# Nanobody edits against a bacterial YgiT-type zinc finger domain-containing protein

Target: MKITKSHNLCPLCGGTKKKGKTIFAVDLGFGVVVVREVPATVCSQCGADWIGDSVAKKLEKIVEEARKRHNLVEVMSLSK

Starting nanobody, numbered sequentially along the chain: EVQLVESGGGLVQAGGSLRLSCVASGINLYFYLVAWYRQPPGNERDWVATIYLERTYYADSVKGRFTVSRDNAKNTLYLQMNSLEPEDTATYYCWDFQKDIWGQGTLVTVSS

In silico complex, binder last:
């Protein structure tokens, strides 16, 4: 498997991409945050998915807010 | 302003080990697909390893010898290279896929 450096292709297999959704989950040690309905790019060839820059920034803010609340479990959706 | 800065390269004997670092600023590495590439002298850049969220991926030529990891507190990507071979001689770069940004590279030379 070769990863191309092209920003426009799948970084894992070089295949074409399409829009989709994923679930983001992170263990903060004191608790877990799960974010559903996360916009993502999905490789039509290998099925890998990844999030874009704007979504990454949103998730970073969500995680930082969750660190302050210190809840054992948080589940939310980016979709309304 | 996003920047990636590699370090830790040097001269090492075959069979030895090195640990490369890639320090990021301007992004939180956890949320970005970040990869190590290497460019052997006179050749194109070849993919080495990738980390994204909690998943890691390796080129067949380095599996079992190299380990990619990330320290989220330091916003730093690592490449632990063990059992080095002369064929591993290259300039090693870290690359962020979403921003399409490369570091300046760090040279690794493996002597026999």
């Amino acid at each position: 498997m070769k990863i191309t450096k092209s920003h426009n292709l799948c970084p894992l297999c070089g295949g074409t991409k399409k829009k989709g959704k994923t679930i983001f989950a992170v263990d903060l040690g004191f608790g877990v945050v799960v974010v559903r309905e996360v916009p993502a790019t999905v490789c039509s060839q290998c099925g890998a998915d990844w999030i874009g820059d704007s979504v990454a920034k949103k998730l970073e803010k969500i995680v930082e807010e969750a660190r302050k609340r210190h809840n054992l479990v948080e589940v939310m959706s980016l979709s309304k | 302003e996003v920047q990636l800065v590699e370090s830790g390269g040097g001269l090492v004997q075959a069979g030895g080990s090195l640990r490369l670092s890639c320090v990021a600023s301007g992004i939180n590495l956890y949320f970005y697909l970040v990869a190590w590439y290497r460019q052997p002298p006179g050749n194109e850049r070849d993919w080495v390893a990738t980390i994204y969220l909690e998943r890691t991926y390796y080129a067949d030529s380095v599996k079992g010898r190299f380990t990619v990891s990330r320290d989220n507190a330091k916003n730093t990507l690592y490449l632990q290279m063990n059992s080095l071979e002369p064929e591993d001689t290259a300039t090693y770069y870290c690359w962020d896929f979403q921003k399409d940004i490369w570091g300046q590279g760090t040279l690794v030379t493996v002597s026999s």

All structures and binding effects here are predicted by computation, not measured in a laboratory.

## F31Y, Y52F, F97L, K99A

How do these edits affect the starting nanobody, our first template? The candidate ranks far lower and cannot be placed reliably on the target. In the template, F31 in CDR1 sits against target F24, A56, L59, E60 and V63. Y52 in CDR2 and F97 in CDR3 both touch target W50, while K99 forms a salt bridge with target D53. No single edit can be blamed.

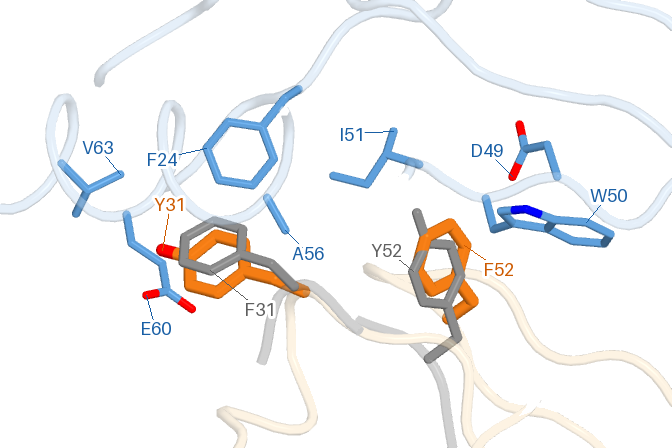
F31Y and Y52F near target F24, W50 and A56, with old side chains gray, new ones orange and target residues blue. Throughout, dashed lines are the polar contacts of just the one model drawn; the text goes by what most predictions agree on, which may be fewer bonds.

## N28R, Y30R, F31I, Y52W

What about CDR1 arginines and resized hydrophobic side chains? The candidate comes out far behind in the prediction, with an uncertain placement. The template's Y30 and F31 cover target F24, so removing both rings may be costly.

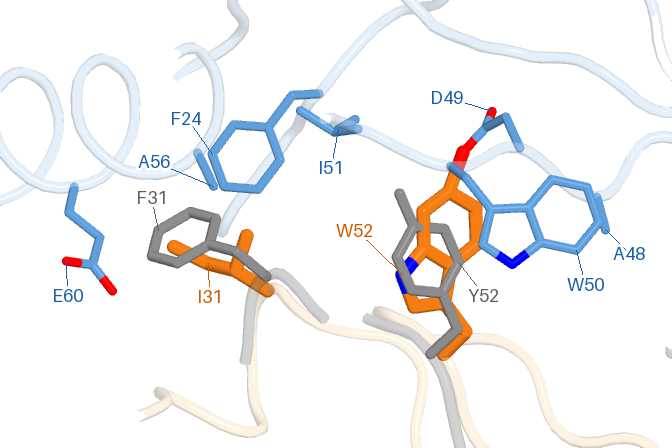
F31I and Y52W near target F24, W50 and I51.

## Y32R

Does arginine suit CDR1 position 32? It gives a much poorer predicted binder, with no dependable pose. The binder's Y32 hydrogen-bonds to target D53 and rests against A56. Arginine could pair with D53, but probably fits less well than a ring.

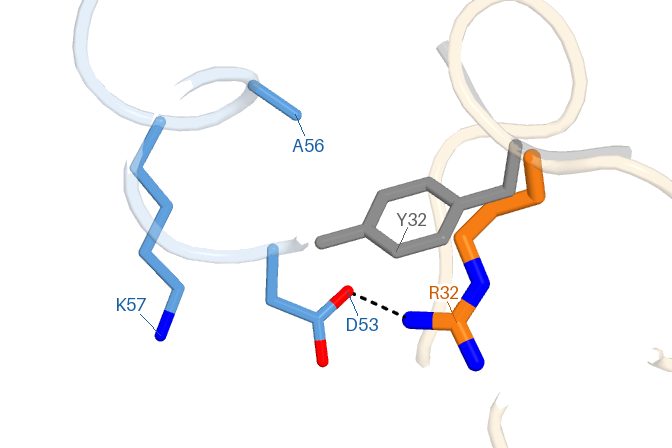
Y32R beside target D53, A56 and K57.

## L53R

And arginine at CDR2 position 53? The modelled interface improves. Leucine only touches target F24. Arginine keeps that contact, forms a salt bridge with target D49 and hydrogen-bonds to T22 and the I23 backbone. Its long chain and charged tip seem to suit this mixed surface. The candidate becomes the template.

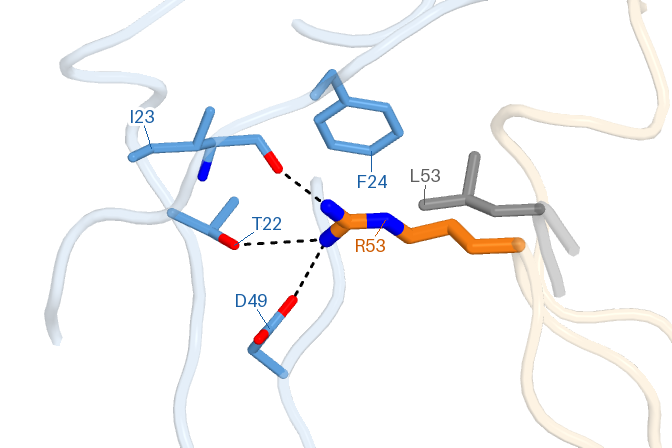
L53R among target T22, I23, F24 and D49.

## I27V, T50S

What happens when two side chains are trimmed? The candidate ranks lower. The binder's I27 only grazes target E60, and valine makes no lasting contact. In CDR2, T50 leans on target L12, which serine hardly reaches. Lost nonpolar contact may explain the decline.

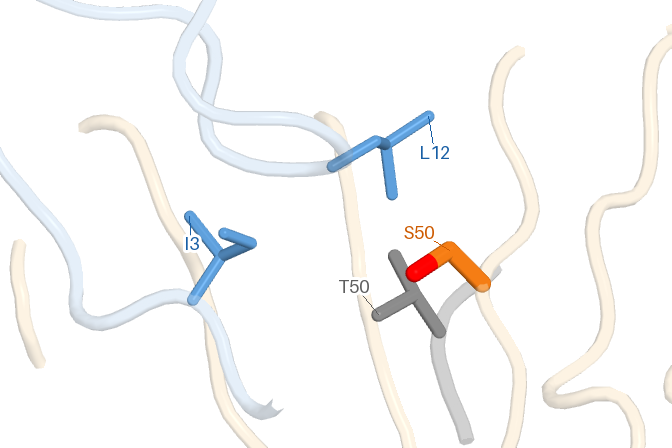
T50S near target I3 and L12.

## L33I, F97Y

How do two conservative edits fare? The candidate is predicted to bind far worse, and its position is unresolved. The template's L33 in CDR1 meets target L12, and F97 lies against target P11 and W50. Either the shifted branch or the added hydroxyl could be responsible.

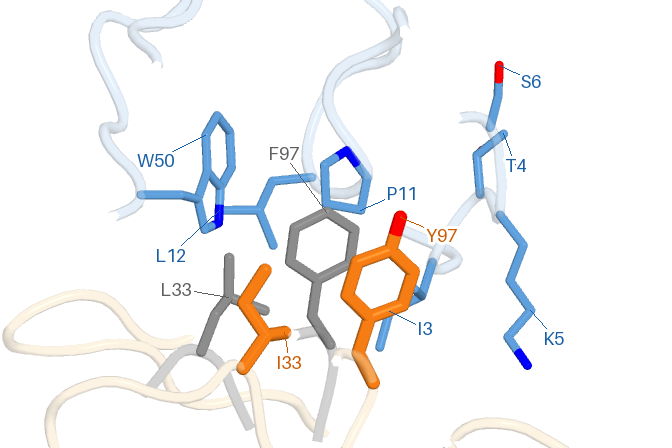
L33I and F97Y near target P11, L12 and W50.

## F31D, Y52R, R53N, Y57L

What if charges replace two interface rings? The candidate falls far behind in the prediction, without a trustworthy pose. Aspartate likely suits the greasy patch around target F24 and L59 poorly. The edits also remove the rings touching target W50 and L12 from CDR2, and the arginine paired with target D49.

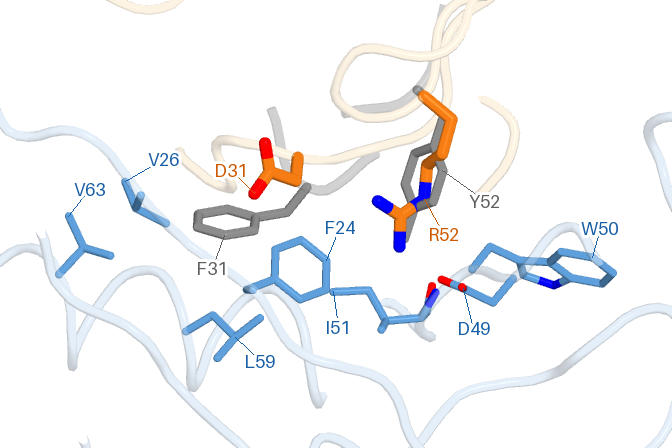
F31D and Y52R, laid onto the template's pose, near target F24, W50 and L59.

## F97R

Can arginine stand in for the CDR3 phenylalanine? The modelled interface deteriorates sharply. R97 keeps contact with target P11 and hydrogen-bonds to the T4 and S6 backbone, but leaves W50, and CDR1 loses contacts too. The new bonds apparently cannot make up for the ring.

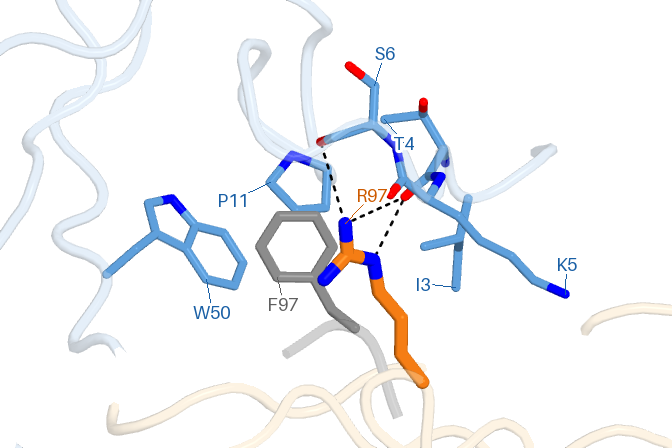
F97R near target T4, S6, P11 and W50.

## I27R, Y30H, Y57F, F97L

What comes of editing all three loops? The candidate ranks far lower, with no clear docking position. The edits alter side chains meeting target F24 and L12, and again remove the ring against target P11 and W50. Their effects cannot be separated.

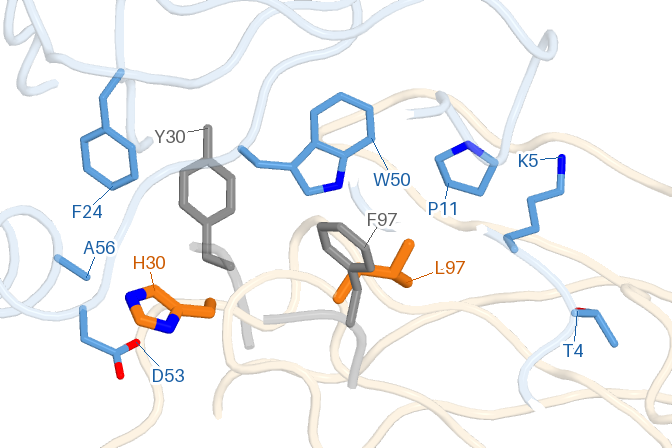
Y30H and F97L near target P11, F24 and W50.

## Y30F, R53N, E54D, F97Q

How does glutamine at 97 do in this combination? The candidate is a far poorer predicted binder, and its pose is doubtful. The template's E54 has no lasting target contact, so likelier causes are losing the F97 ring or R53's salt bridge to target D49.

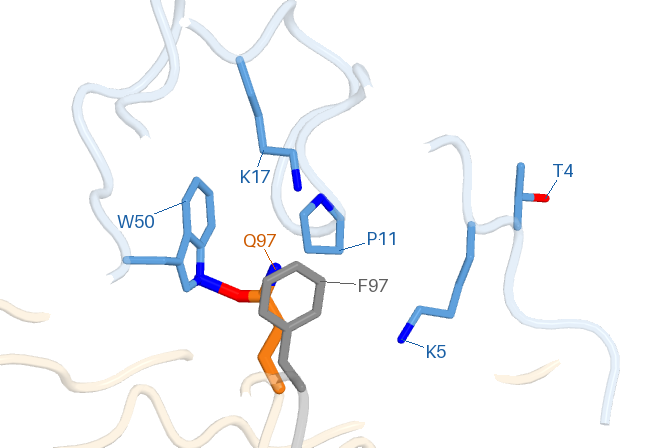
F97Q near target K5, P11 and W50.

## R53E

Does the sign of the charge at 53 matter? Reversing it leaves the candidate behind in the prediction. Glutamate loses arginine's hydrogen bonds and salt bridge and sits near target D49, where like charges presumably repel.

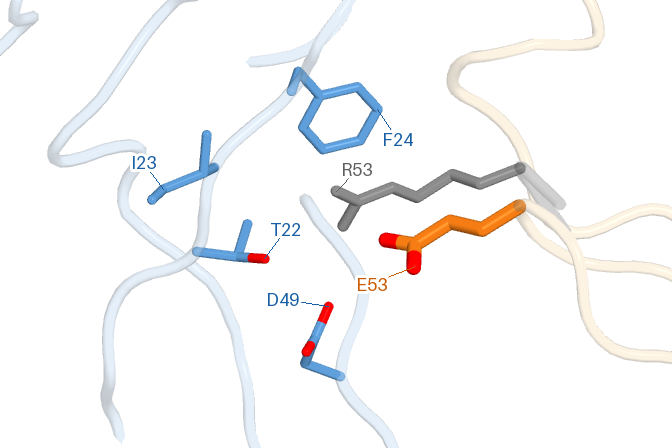
R53E near target T22, F24 and D49.

## Y32R, K99R

What about two arginines around target D53? The candidate is predicted to bind much worse and cannot be positioned with confidence. K99R preserves the charge that pairs with D53, while Y32R was damaging alone and may suffice to explain this result.

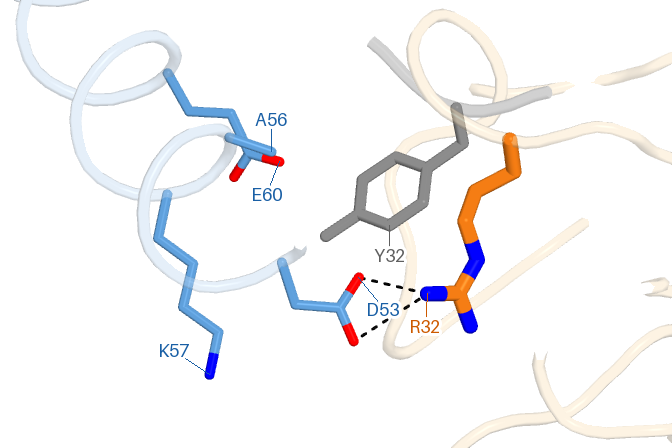
Y32R near target D53, A56 and K57.

## F97S

Will a small polar residue serve at 97? The candidate ranks far lower, with no reliable pose. Serine is probably too small to cover target P11 and W50 as phenylalanine does.

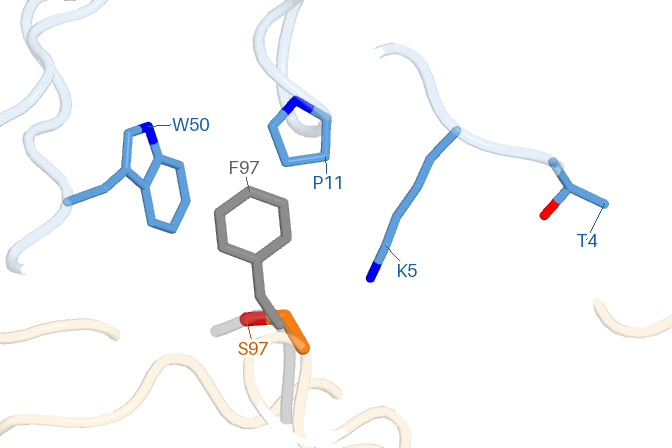
F97S near target P11 and W50.

## I27L, N28G, Y32H, F97Y

What if CDR1 changes along with a tyrosine at 97? The candidate comes out ahead in the prediction, in a shifted pose, and becomes the template. Y97 retains target P11 and W50, reaches K5, and hydrogen-bonds to K17 and the L9 backbone. H32 keeps the hydrogen bond to target D53, while G28 only brushes target E60 and L27 makes no stable contact.

Tyrosine's added bonds may help, though no edit is isolated. Its earlier poor showing beside L33I suggests that context matters.

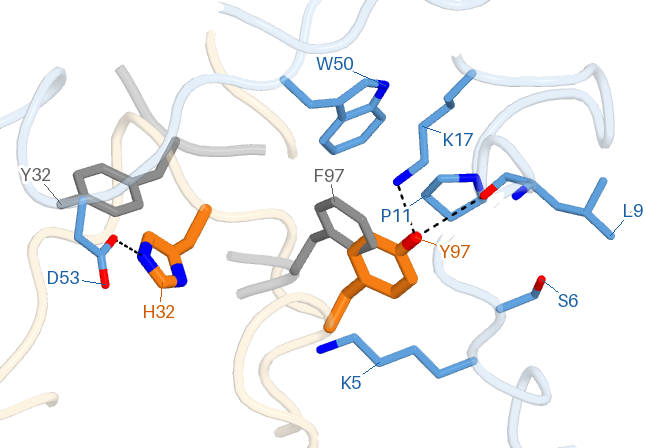
F97Y and Y32H near target L9, P11, K17, W50 and D53.

## G28N, Y97H

How does restoring asparagine combine with histidine at 97? The modelled interface improves, making this the template. N28 rests against target E60 and hydrogen-bonds to it. H97 gives up tyrosine's bonds and its contact with target W50, but keeps P11, touches I3 and bonds to the T4 backbone. The binder's L33 still covers target W50 and now reaches I3. Either edit could account for the gain.

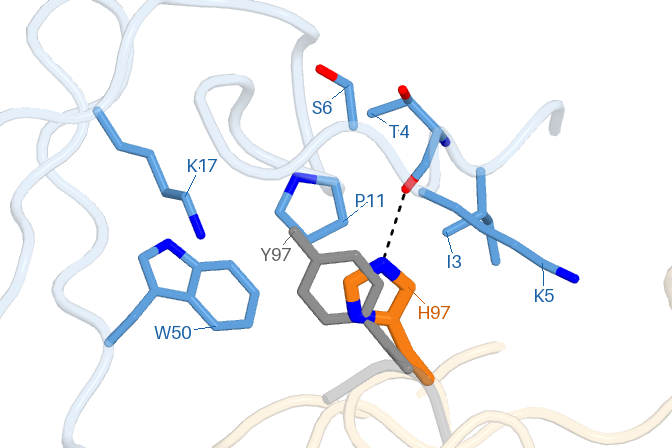
Y97H near target I3, T4, P11 and W50.

## F31Y, H32Y

What do neighboring tyrosines do in CDR1? The candidate ranks much lower, and the pose moves. Y31 exchanges target I51 for E60, while Y32 keeps the bond to target D53 and adds packing. Elsewhere, the binder's L33 and Y52 lose target L12. The contacts do not clearly explain so large a drop.

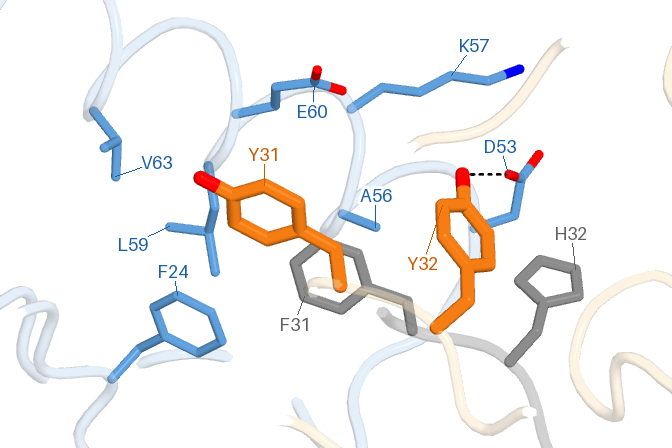
F31Y and H32Y near target F24, D53, A56 and E60.

## L33I, Y52G, R55I, Y57K

What follows from reshaping the residues around target L12? The modelled interface deteriorates greatly as the pose shifts. I33 loses target I3 and L12, G52 loses target W50 and the bond to the D49 backbone, and K57 loses target M1. I55 adds target C46, which apparently does not offset the thinner packing.

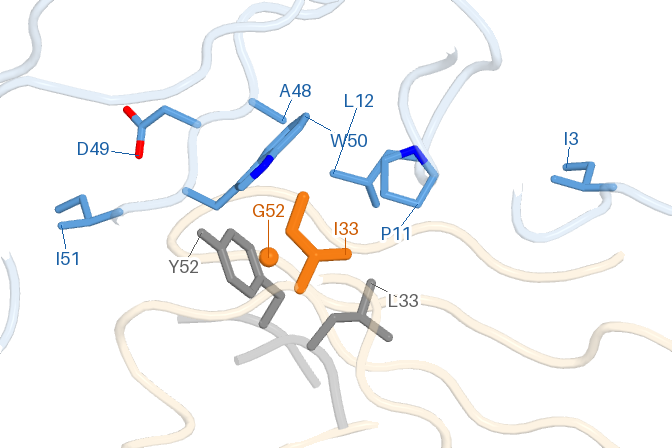
L33I and Y52G near target I3, L12, D49 and W50.

## F31Y, R53Y, R55L, Y57E

How does CDR2 fare without its arginines, alongside F31Y? The candidate is predicted to bind far worse, with an uncertain pose. Y53 cannot form a salt bridge with target D49, and E57 replaces a ring touching target M1 and L12 with a charge. Either may contribute, as may the hydroxyl at 31.

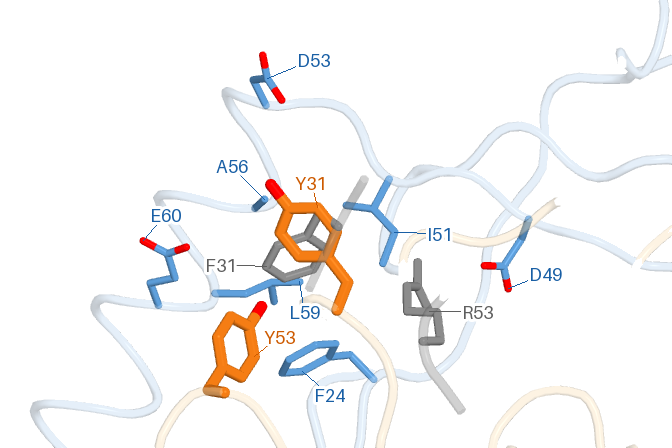
F31Y and R53Y near target F24, D49 and L59.

## What this target wants from a binder

The best design carries I27L, Y32H, L53R and F97H relative to the start. It ranks far higher than the starting nanobody, and its interface is confidently predicted.

Final sequence: EVQLVESGGGLVQAGGSLRLSCVASGLNLYFHLVAWYRQPPGNERDWVATIYRERTYYADSVKGRFTVSRDNAKNTLYLQMNSLEPEDTATYYCWDHQKDIWGQGTLVTVSS

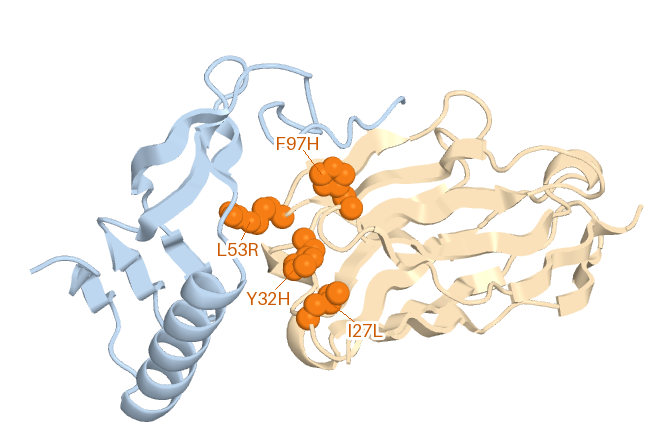
The final complex, with the target pale blue, the binder pale orange and side chains that differ from the start as orange spheres.

The predictions favor hydrophobic cover for two target patches. The binder's F31 meets target F24, I51, A56 and L59, while L33, Y52 and Y57 share the surface formed by target M1, I3, P11, L12 and W50. Every candidate altering these binder residues ranks far lower, though always with other edits present.

At binder position 97, the predictions favor a ring against target P11, with histidine in the best design. At 32 they favor a ring that can hydrogen-bond to target D53, again histidine. Arginine at 53, facing target D49, is the only gain traced to a single edit. The binder's N28, K99 and D100 supply polar partners for target E60, D53 and K5, respectively.

The predictions argue against arginine at 32 or 97, serine at 97 and a negative charge at 53. An opposite charge nearby or an extra hydrogen bond seems not to be enough when the fitting ring is lost.